Engineer: What is the target, and where does the binder sit?

Analyst: It is a thioredoxin-like fold domain-containing protein from Betaproteobacteria, possibly just one domain of it. The site is mostly helical, a hydrophobic patch ringed by charges. All structures and binding changes here are computed, and none is confirmed by measurement.

Engineer: The target sequence is: MAHRKPSLVHPIDESDHALGSPDAPIAVVEYADFECPYCAEAAPGIRLMLARYGGQVRYAFRHFPLEDVHPHALAAAEASECAAAQGQFWPMHDLLYRRQGKLTRTDLNGYAREVGLEAKRFEREMNGQAYVEKIREQYRVGRQSRVRSTPGIFVNGQLLDVAFDLQVLYDAIDAAS

The starting 63-residue minibinder is: MRRFTEEFARRLRRYVRRNYPGVDEEDIRWLEYFFRRFLRSVRRFSFDEVLEAIVDYFLEALR

Here is the predicted structure of the unmutated complex.
């Protein structure tokens, strides 16, 4: 882990979708896109991280939809926030990655049913884009934090280059321990 | 560097057949394809940690 200056603008707080121990000494923040294949590959690696490092790591997921190249990324992010509003963020998050080739609105409606969301609320909030401002604010803050591609992963506020090797993430956690 | 080997493939198939007997060959081949890329990124973890955690991650709904 280099002596590079941390670039994360907004530390983990109580509003984040987070896993791991709330008291963990090591903060891992991911800016991600549900239509990004590298993010889908990273997701099981993040789960492996959480299993291995137990109470040492707190992980937060944040939105970074690359709308210019991923036509369904914004809608998938919106679906995850609709699920979050009904207590089902992580089940929807996992489903969106596992089914990453099928993210049309019809597909997302089906996923909402699979994770047990109230369908009328889900449809209303999707149609009204109830969470789009939150998602785009996270994108803007991610850009401000120097994220340029996904996944953008931070350990204790320092942005890592994990695009080619998640081993960089595990090395950074070991170094911070 | 951790690599996908014939031994890993045999362990993968044994684990899947033991724990997820309803999984078909297409899903097992997909898992093998996934592991060929993934193992390079997780060299700090033991062979069994990676195999079990990842298979369970993808297949738990089928148990």
């Amino acid at each position: 882990m280099a002596h590079r200056k941390p670039s994360l603008v907004h530390p983990i707080d109580e509003s984040d979708h987070a896993l791991g121990s709330p008291d963990a000494p090591i903060a891992v923040v991911e800016y991600a896109d549900f239509e990004c294949p590298y993010c889908a590959e990273a997701a099981p690696g993040i789960r492996l991280m959480l299993a291995r490092y137990g109470g040492q790591v707190r992980y937060a997921f944040r939105h970074f939809p690359l709308e210019d190249v991923h036509p369904h990324a914004l809608a998938a992010a919106e679906a995850s926030e609709c699920a979050a509003a009904q207590g089902q963020f992580w089940p929807m998050h996992d489903l969106l990655y596992r089914r990453q080739g099928k993210l049309t609105r019809t597909d997302l409606n089906g996923y909402a049913r699979e994770v047990g969301l109230e369908a009328k609320r889900f449809e209303r909030e999707m149609n009204g884009q109830a969470y789009v401002e939150k998602i785009r604010e996270q994108y803007r803050v991610g850009r401000q934090s120097r994220v340029r591609s996904t996944p953008g992963i931070f350990v204790n506020g320092q942005l890592l280059d994990v695009a080619f090797d998640l081993q960089v993430l595990y090395d950074a956690i070991d170094a911070a321990s | 560097m951790r690599r996908f080997t014939e031994e890993f493939a045999r362990r993968l198939r044994r684990y899947v057949r033991r724990n997820y007997p309803g999984v078909d060959e297409e899903d097992i081949r997909w898992l093998e394809y996934f592991f060929r890329r993934f193992l390079r990124s997780v060299r700090r973890f033991s062979f069994d940690e990676v195999l079990e955690a990842i298979v369970d991650y993808f297949l738990e709904a089928l148990r």

How do they meet?

Analyst: The binder's second and third helices and their connecting loop cover target Pro44, Leu48 and Tyr170. Charged binder residues pair with target Glu41, Arg52, Asp165, Asp171 and Asp174.

Engineer: What does F34L + E49Y do?

Analyst: It is predicted to diminish binding sharply. Binder Phe34, in helix 2, originally rests against target Glu41 and Pro44, while binder Glu49, in helix 3, forms a salt bridge with target Arg52. The candidate has no reliable placement, so its new contacts are unknown.

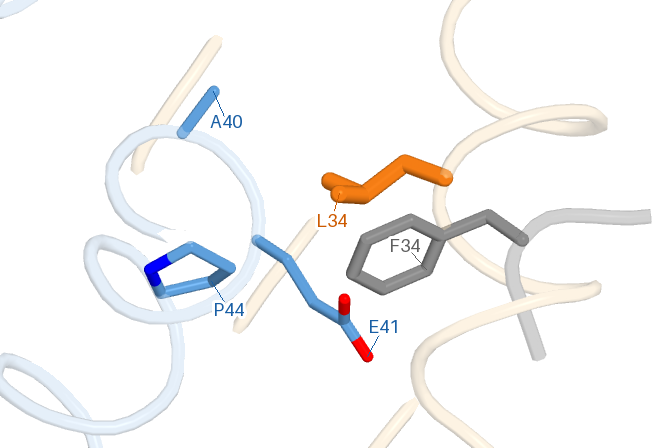
F34L near target Glu41 and Pro44, with the old side chain gray, the new one orange and target residues blue. Here and below, any dashes link polar atoms that lie close in one sampled model; the discussion ignores those that don't recur across predictions.

Engineer: And E49Y alone?

Analyst: That candidate is expected to be a weaker binder, and its position is also uncertain. Tyrosine lacks the negative charge that pairs with target Arg52, a likely cause. The start remains the running best.

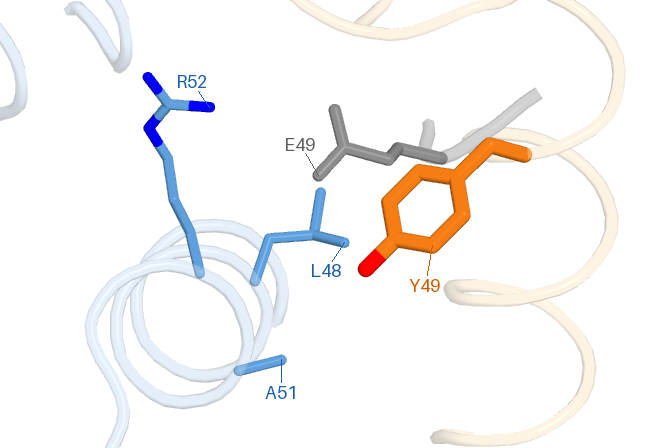
E49Y beside target Leu48, Ala51 and Arg52.

Engineer: How about F45L + V50D?

Analyst: The modelled interface deteriorates badly, leaving no trustworthy arrangement. The binder's loop residue Phe45 lies against target Leu48, Arg52 and Tyr170, and binder Val50 grazes target Leu48. Either losing the ring or putting a charge beside that leucine could be responsible.

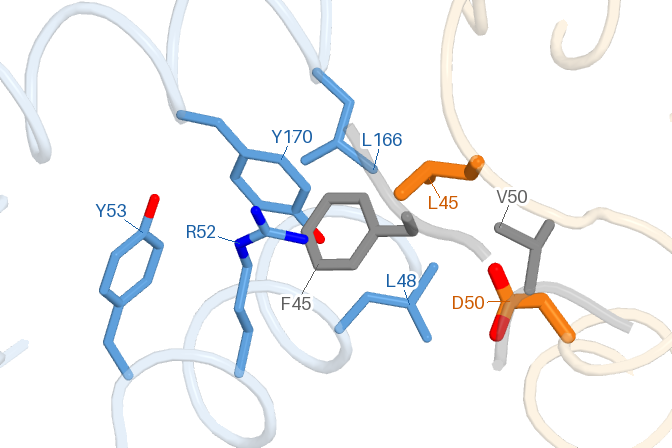
F45L + V50D near target Leu48, Arg52 and Tyr170.

Engineer: What comes of F58W + A61D, in helix 3?

Analyst: This pair is predicted to boost binding and becomes the running best. Binder Phe58 touches target Pro44; the larger tryptophan also reaches target Tyr97 and Arg98, with a backbone hydrogen bond to the latter. Binder Ala61 has no steady partner, and its replacement sits near the like-charged target Glu114. Binder Tyr57 gains a hydrogen bond to target Asp94. The broader ring plausibly helps, but neither edit is tested alone.

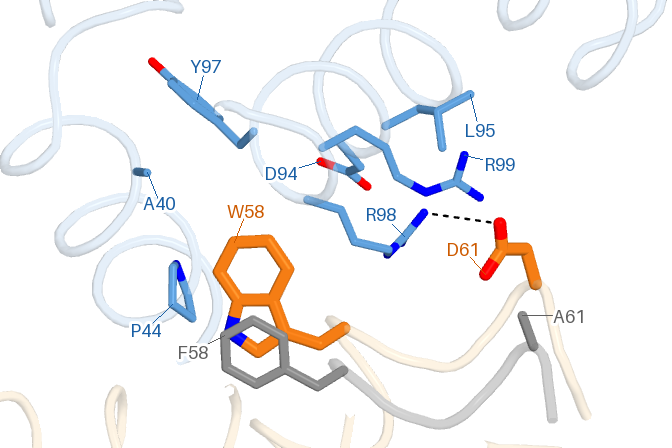
F58W + A61D with target Pro44, Tyr97, Arg98 and Arg99.

Engineer: Where does R44N + I54F lead?

Analyst: To a much weaker predicted binder that cannot be placed with confidence. Binder Arg44, in the loop, forms salt bridges with target Asp171 and Asp174, which neutral asparagine cannot do. Binder Ile54 fits against target Pro44 and Leu48, where a ring may be too bulky.

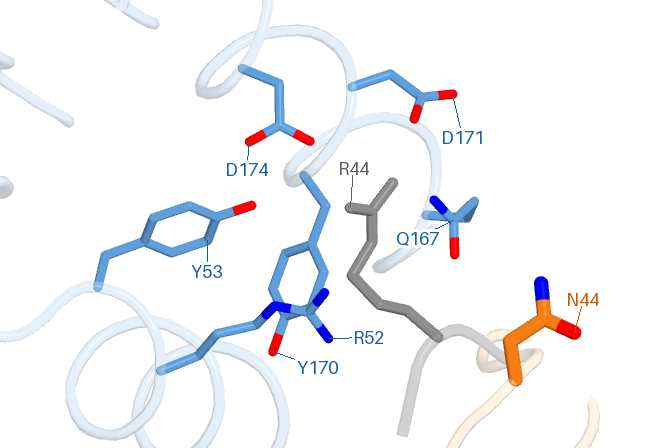
R44N near target Gln167, Asp171 and Asp174.

Engineer: And R44K + Y57F?

Analyst: The modelled interface improves, making this the running best. Binder Lys44 keeps the bridge to target Asp174, loses the one to Asp171, and lies along target Tyr53 and Arg52, despite the latter's like charge. Binder Phe57 gives up the hydrogen bond to target Asp94 and contact with Arg47, but still covers target Ala43 and Pro44. The contacts do not clearly explain the gain or single out either edit.

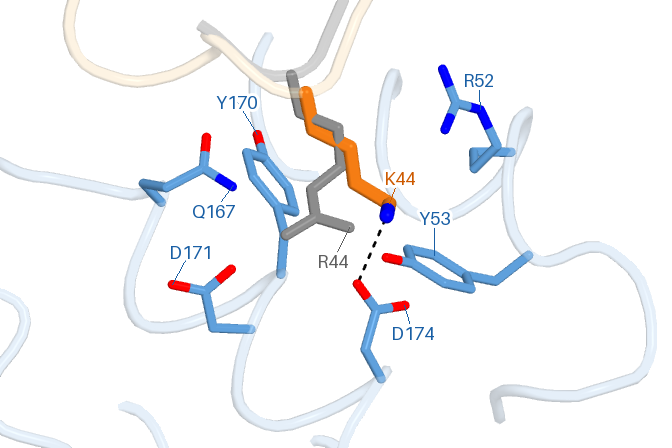
R44K among target Arg52, Tyr53, Asp171 and Asp174.

Engineer: What about S41R + F47Y?

Analyst: Binding is predicted to diminish. Binder Ser41, ending helix 2, nestles against target Asp165 and Leu166. Arginine trades those contacts for target Phe164 and a salt bridge to target Glu41, while binder Phe38 loses target Pro44 and binder Val42 loses target Leu48. Binder position 47 has no steady partner either way.

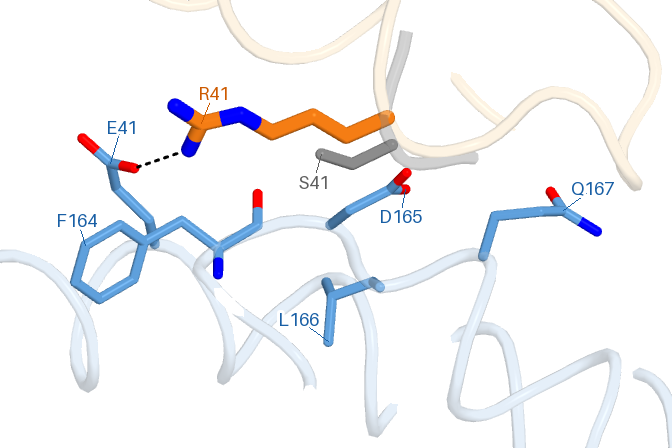
S41R with target Glu41, Phe164, Asp165 and Leu166.

Engineer: How does R43F + D61E fare?

Analyst: It is expected to be a far weaker binder, with no dependable fit. In the running best, the binder's loop residue Arg43 pairs with target Asp165, and binder Asp61 with target Arg99. Phenylalanine cannot make the first bridge, and the longer glutamate might disturb the second.

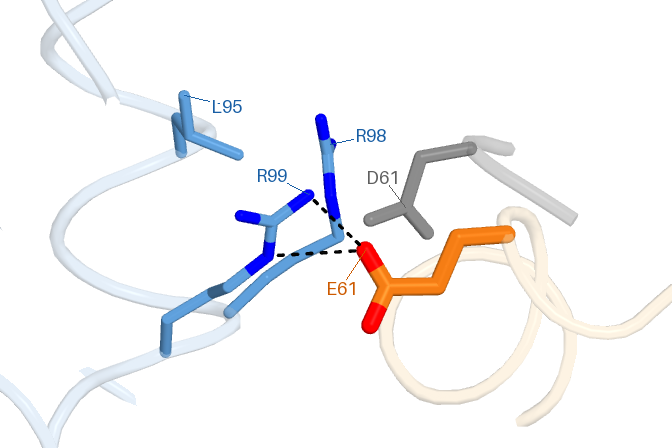
D61E near target Leu95, Arg98 and Arg99.

Engineer: And R43V + F45I?

Analyst: Predicted binding falls steeply, and the placement is unresolved. The binder loop loses both its charge beside target Asp165 and its ring over target Leu48 and Tyr170, so either edit may contribute.

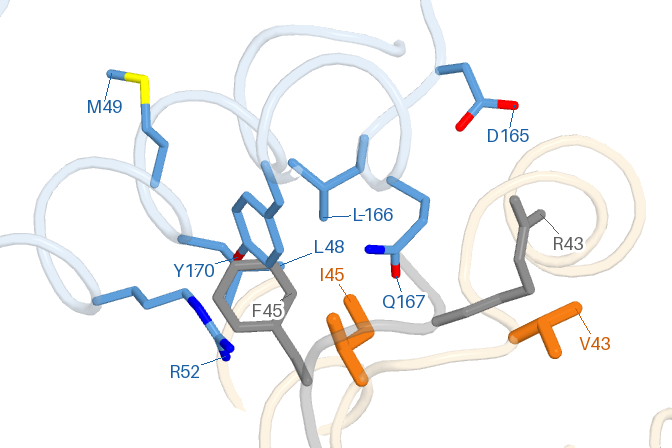
R43V + F45I near target Leu48, Asp165 and Tyr170.

Engineer: What does S41R do by itself?

Analyst: It is predicted to diminish binding. The arginine again bridges to target Glu41 and keeps the backbone hydrogen bond with target Gln167, but loses serine's hydrogen bond to the target Phe164 backbone and its contact with Leu166. A small residue probably fits better, even without a salt bridge.

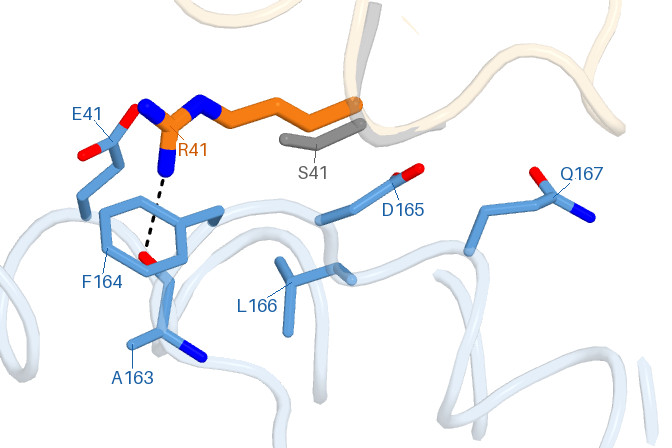
S41R alongside target Glu41, Phe164 and Asp165.

Engineer: What happens with A53I, in helix 3?

Analyst: The candidate is expected to be a much stronger binder and becomes the running best. The binder's alanine touches target Leu48; isoleucine also reaches target Arg47, probably filling spare room with hydrophobic surface. Binder Lys44 regains the bridge to target Asp171 and is no longer close to target Arg52's charge.

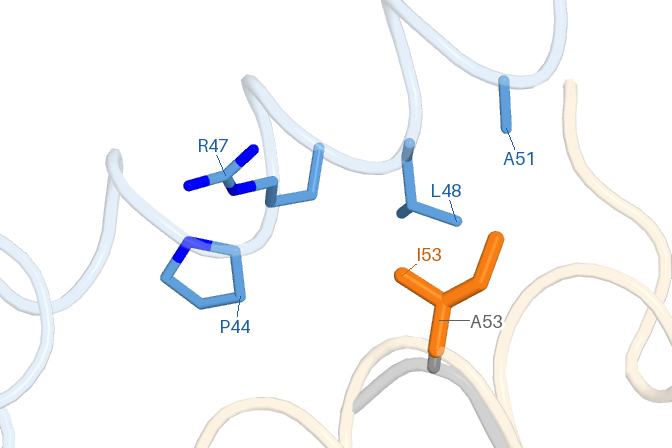
A53I beside target Arg47 and Leu48.

Engineer: How does S41R + F45I compare?

Analyst: The modelled interface deteriorates greatly. Binder Arg41 only skims target Asp165 and Gln167, without the backbone hydrogen bond. Binder Ile45 loses the ring's contacts with target Leu48, Arg52 and Tyr170, merely brushing Leu166. Binder Val42 also leaves target Leu48 and Tyr170, suggesting a displaced loop.

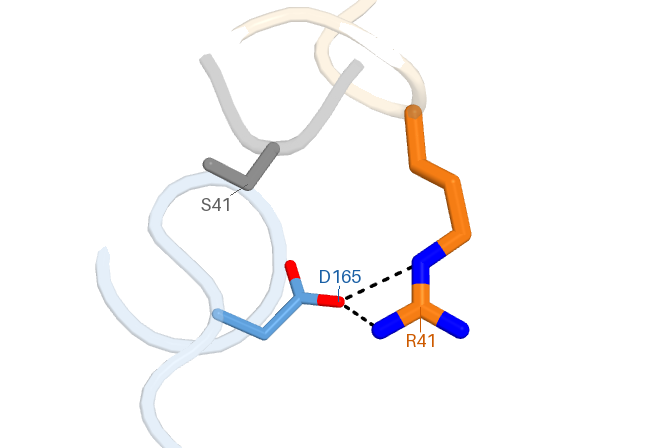
S41R near target Asp165, with the old binder laid onto the new pose.

Engineer: And S41R + V50I?

Analyst: That is expected to be a much weaker binder. Binder Arg41 again swaps target Asp165 for Glu41, and binder Ile50 meets target Leu48 just as valine does. Binder Phe38 loses target Leu166, so the extra bulk may unsettle neighbouring contacts.

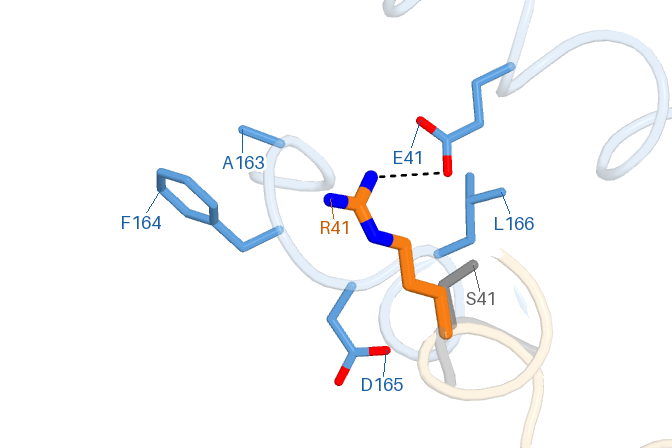
S41R with target Glu41, Asp165 and Leu166.

Engineer: What about S41R + F57M?

Analyst: It is predicted to diminish binding severely. Binder Arg41 reaches target Glu41 but loses the backbone bond with target Gln167. Binder Met57 keeps target Pro44 and adds Arg47, yet gives up Ala43 and Asp94. A flexible chain may cover this surface less well than a ring, though the effects cannot be separated.

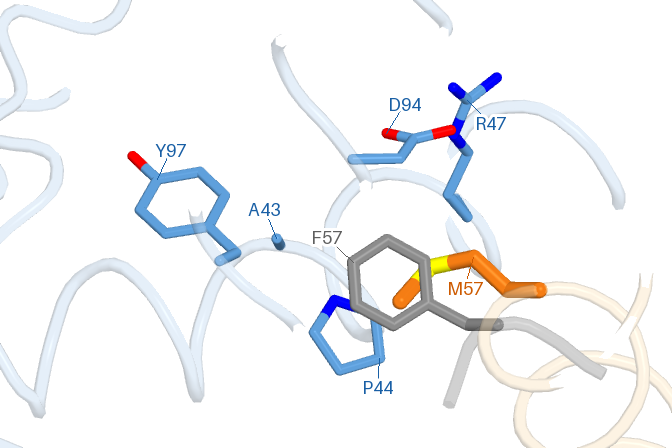
F57M among target Ala43, Pro44, Arg47 and Asp94.

Engineer: What does R43I change?

Analyst: The modelled interface deteriorates. Binder Ile43 keeps its contact and backbone hydrogen bond with target Gln167 but cannot bridge to target Asp165, and binder Lys44 loses its own bond to target Gln167. This single edit suggests the positive charge matters.

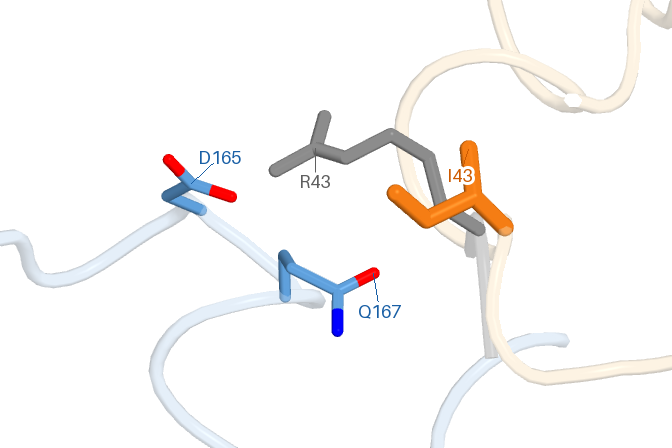
R43I next to target Asp165 and Gln167.

Engineer: And F4L + F45I?

Analyst: Expect a far weaker binder, with no convincing docked structure. Binder Phe4 has no steady target contact, so losing the Phe45 ring against target Leu48, Arg52 and Tyr170 is the likelier cause, although an effect on folding is possible.

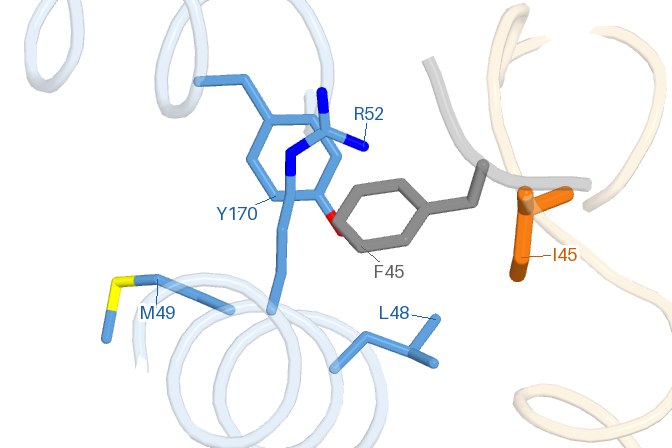
F45I near target Leu48, Arg52 and Tyr170.

Engineer: How does S46P + V50I turn out?

Analyst: Predicted binding drops sharply. Binder position 46, in the loop, has no steady partner before or after, and binder Ile50 still touches target Leu48. Yet the binder's helix 2 loses contacts with target Glu41, Asp165 and Leu166. A rigid proline or a bulkier residue 50 might shift it.

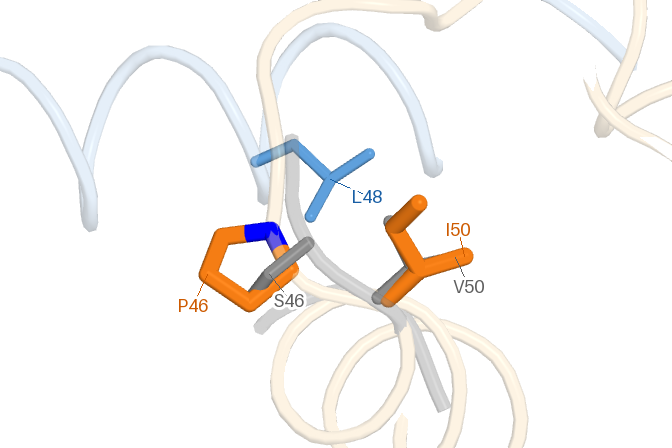
S46P + V50I near target Leu48.

Engineer: Which design is best overall?

Analyst: The one carrying R44K + A53I + Y57F + F58W + A61D, expected to be a much stronger binder than the start, with a confidently modelled interface. Its sequence is: MRRFTEEFARRLRRYVRRNYPGVDEEDIRWLEYFFRRFLRSVRKFSFDEVLEIIVDFWLEDLR

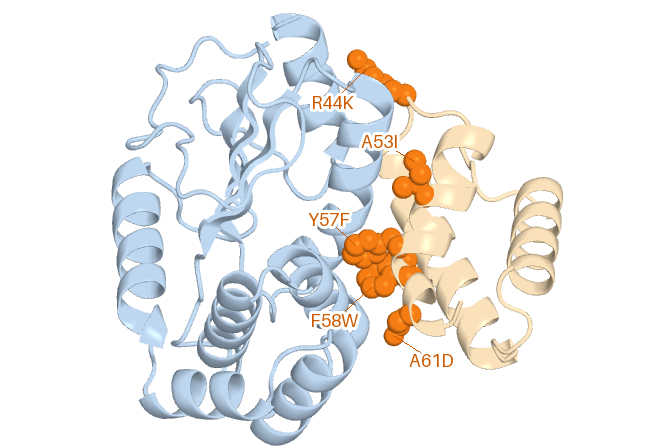
The final complex, target pale blue and binder pale orange, with side chains that differ from the start as orange spheres.

Engineer: So what does this target want from a binder?

Analyst: The predictions favor hydrophobic cover over target Pro44, Leu48 and Tyr170, supplied by binder Phe38, Val42, Phe45, Ile53, Ile54 and rings at 57 and 58. Isoleucine at 53 has the clearest support as a single edit. Around that core, they favor positive binder residues at 37, 43 and 44, facing target Glu41, Asp165, Asp171 and Asp174, and acidic ones at 49 and 61, facing target Arg52 and Arg99. Binder position 41 seems best kept small, with its backbone bonded to target Gln167.

They disfavor arginine at binder position 41 and losing the charge at 43 or 49. Replacing binder Phe45 or Val50, or neutralizing position 44, also looks costly, though that evidence comes only from paired edits.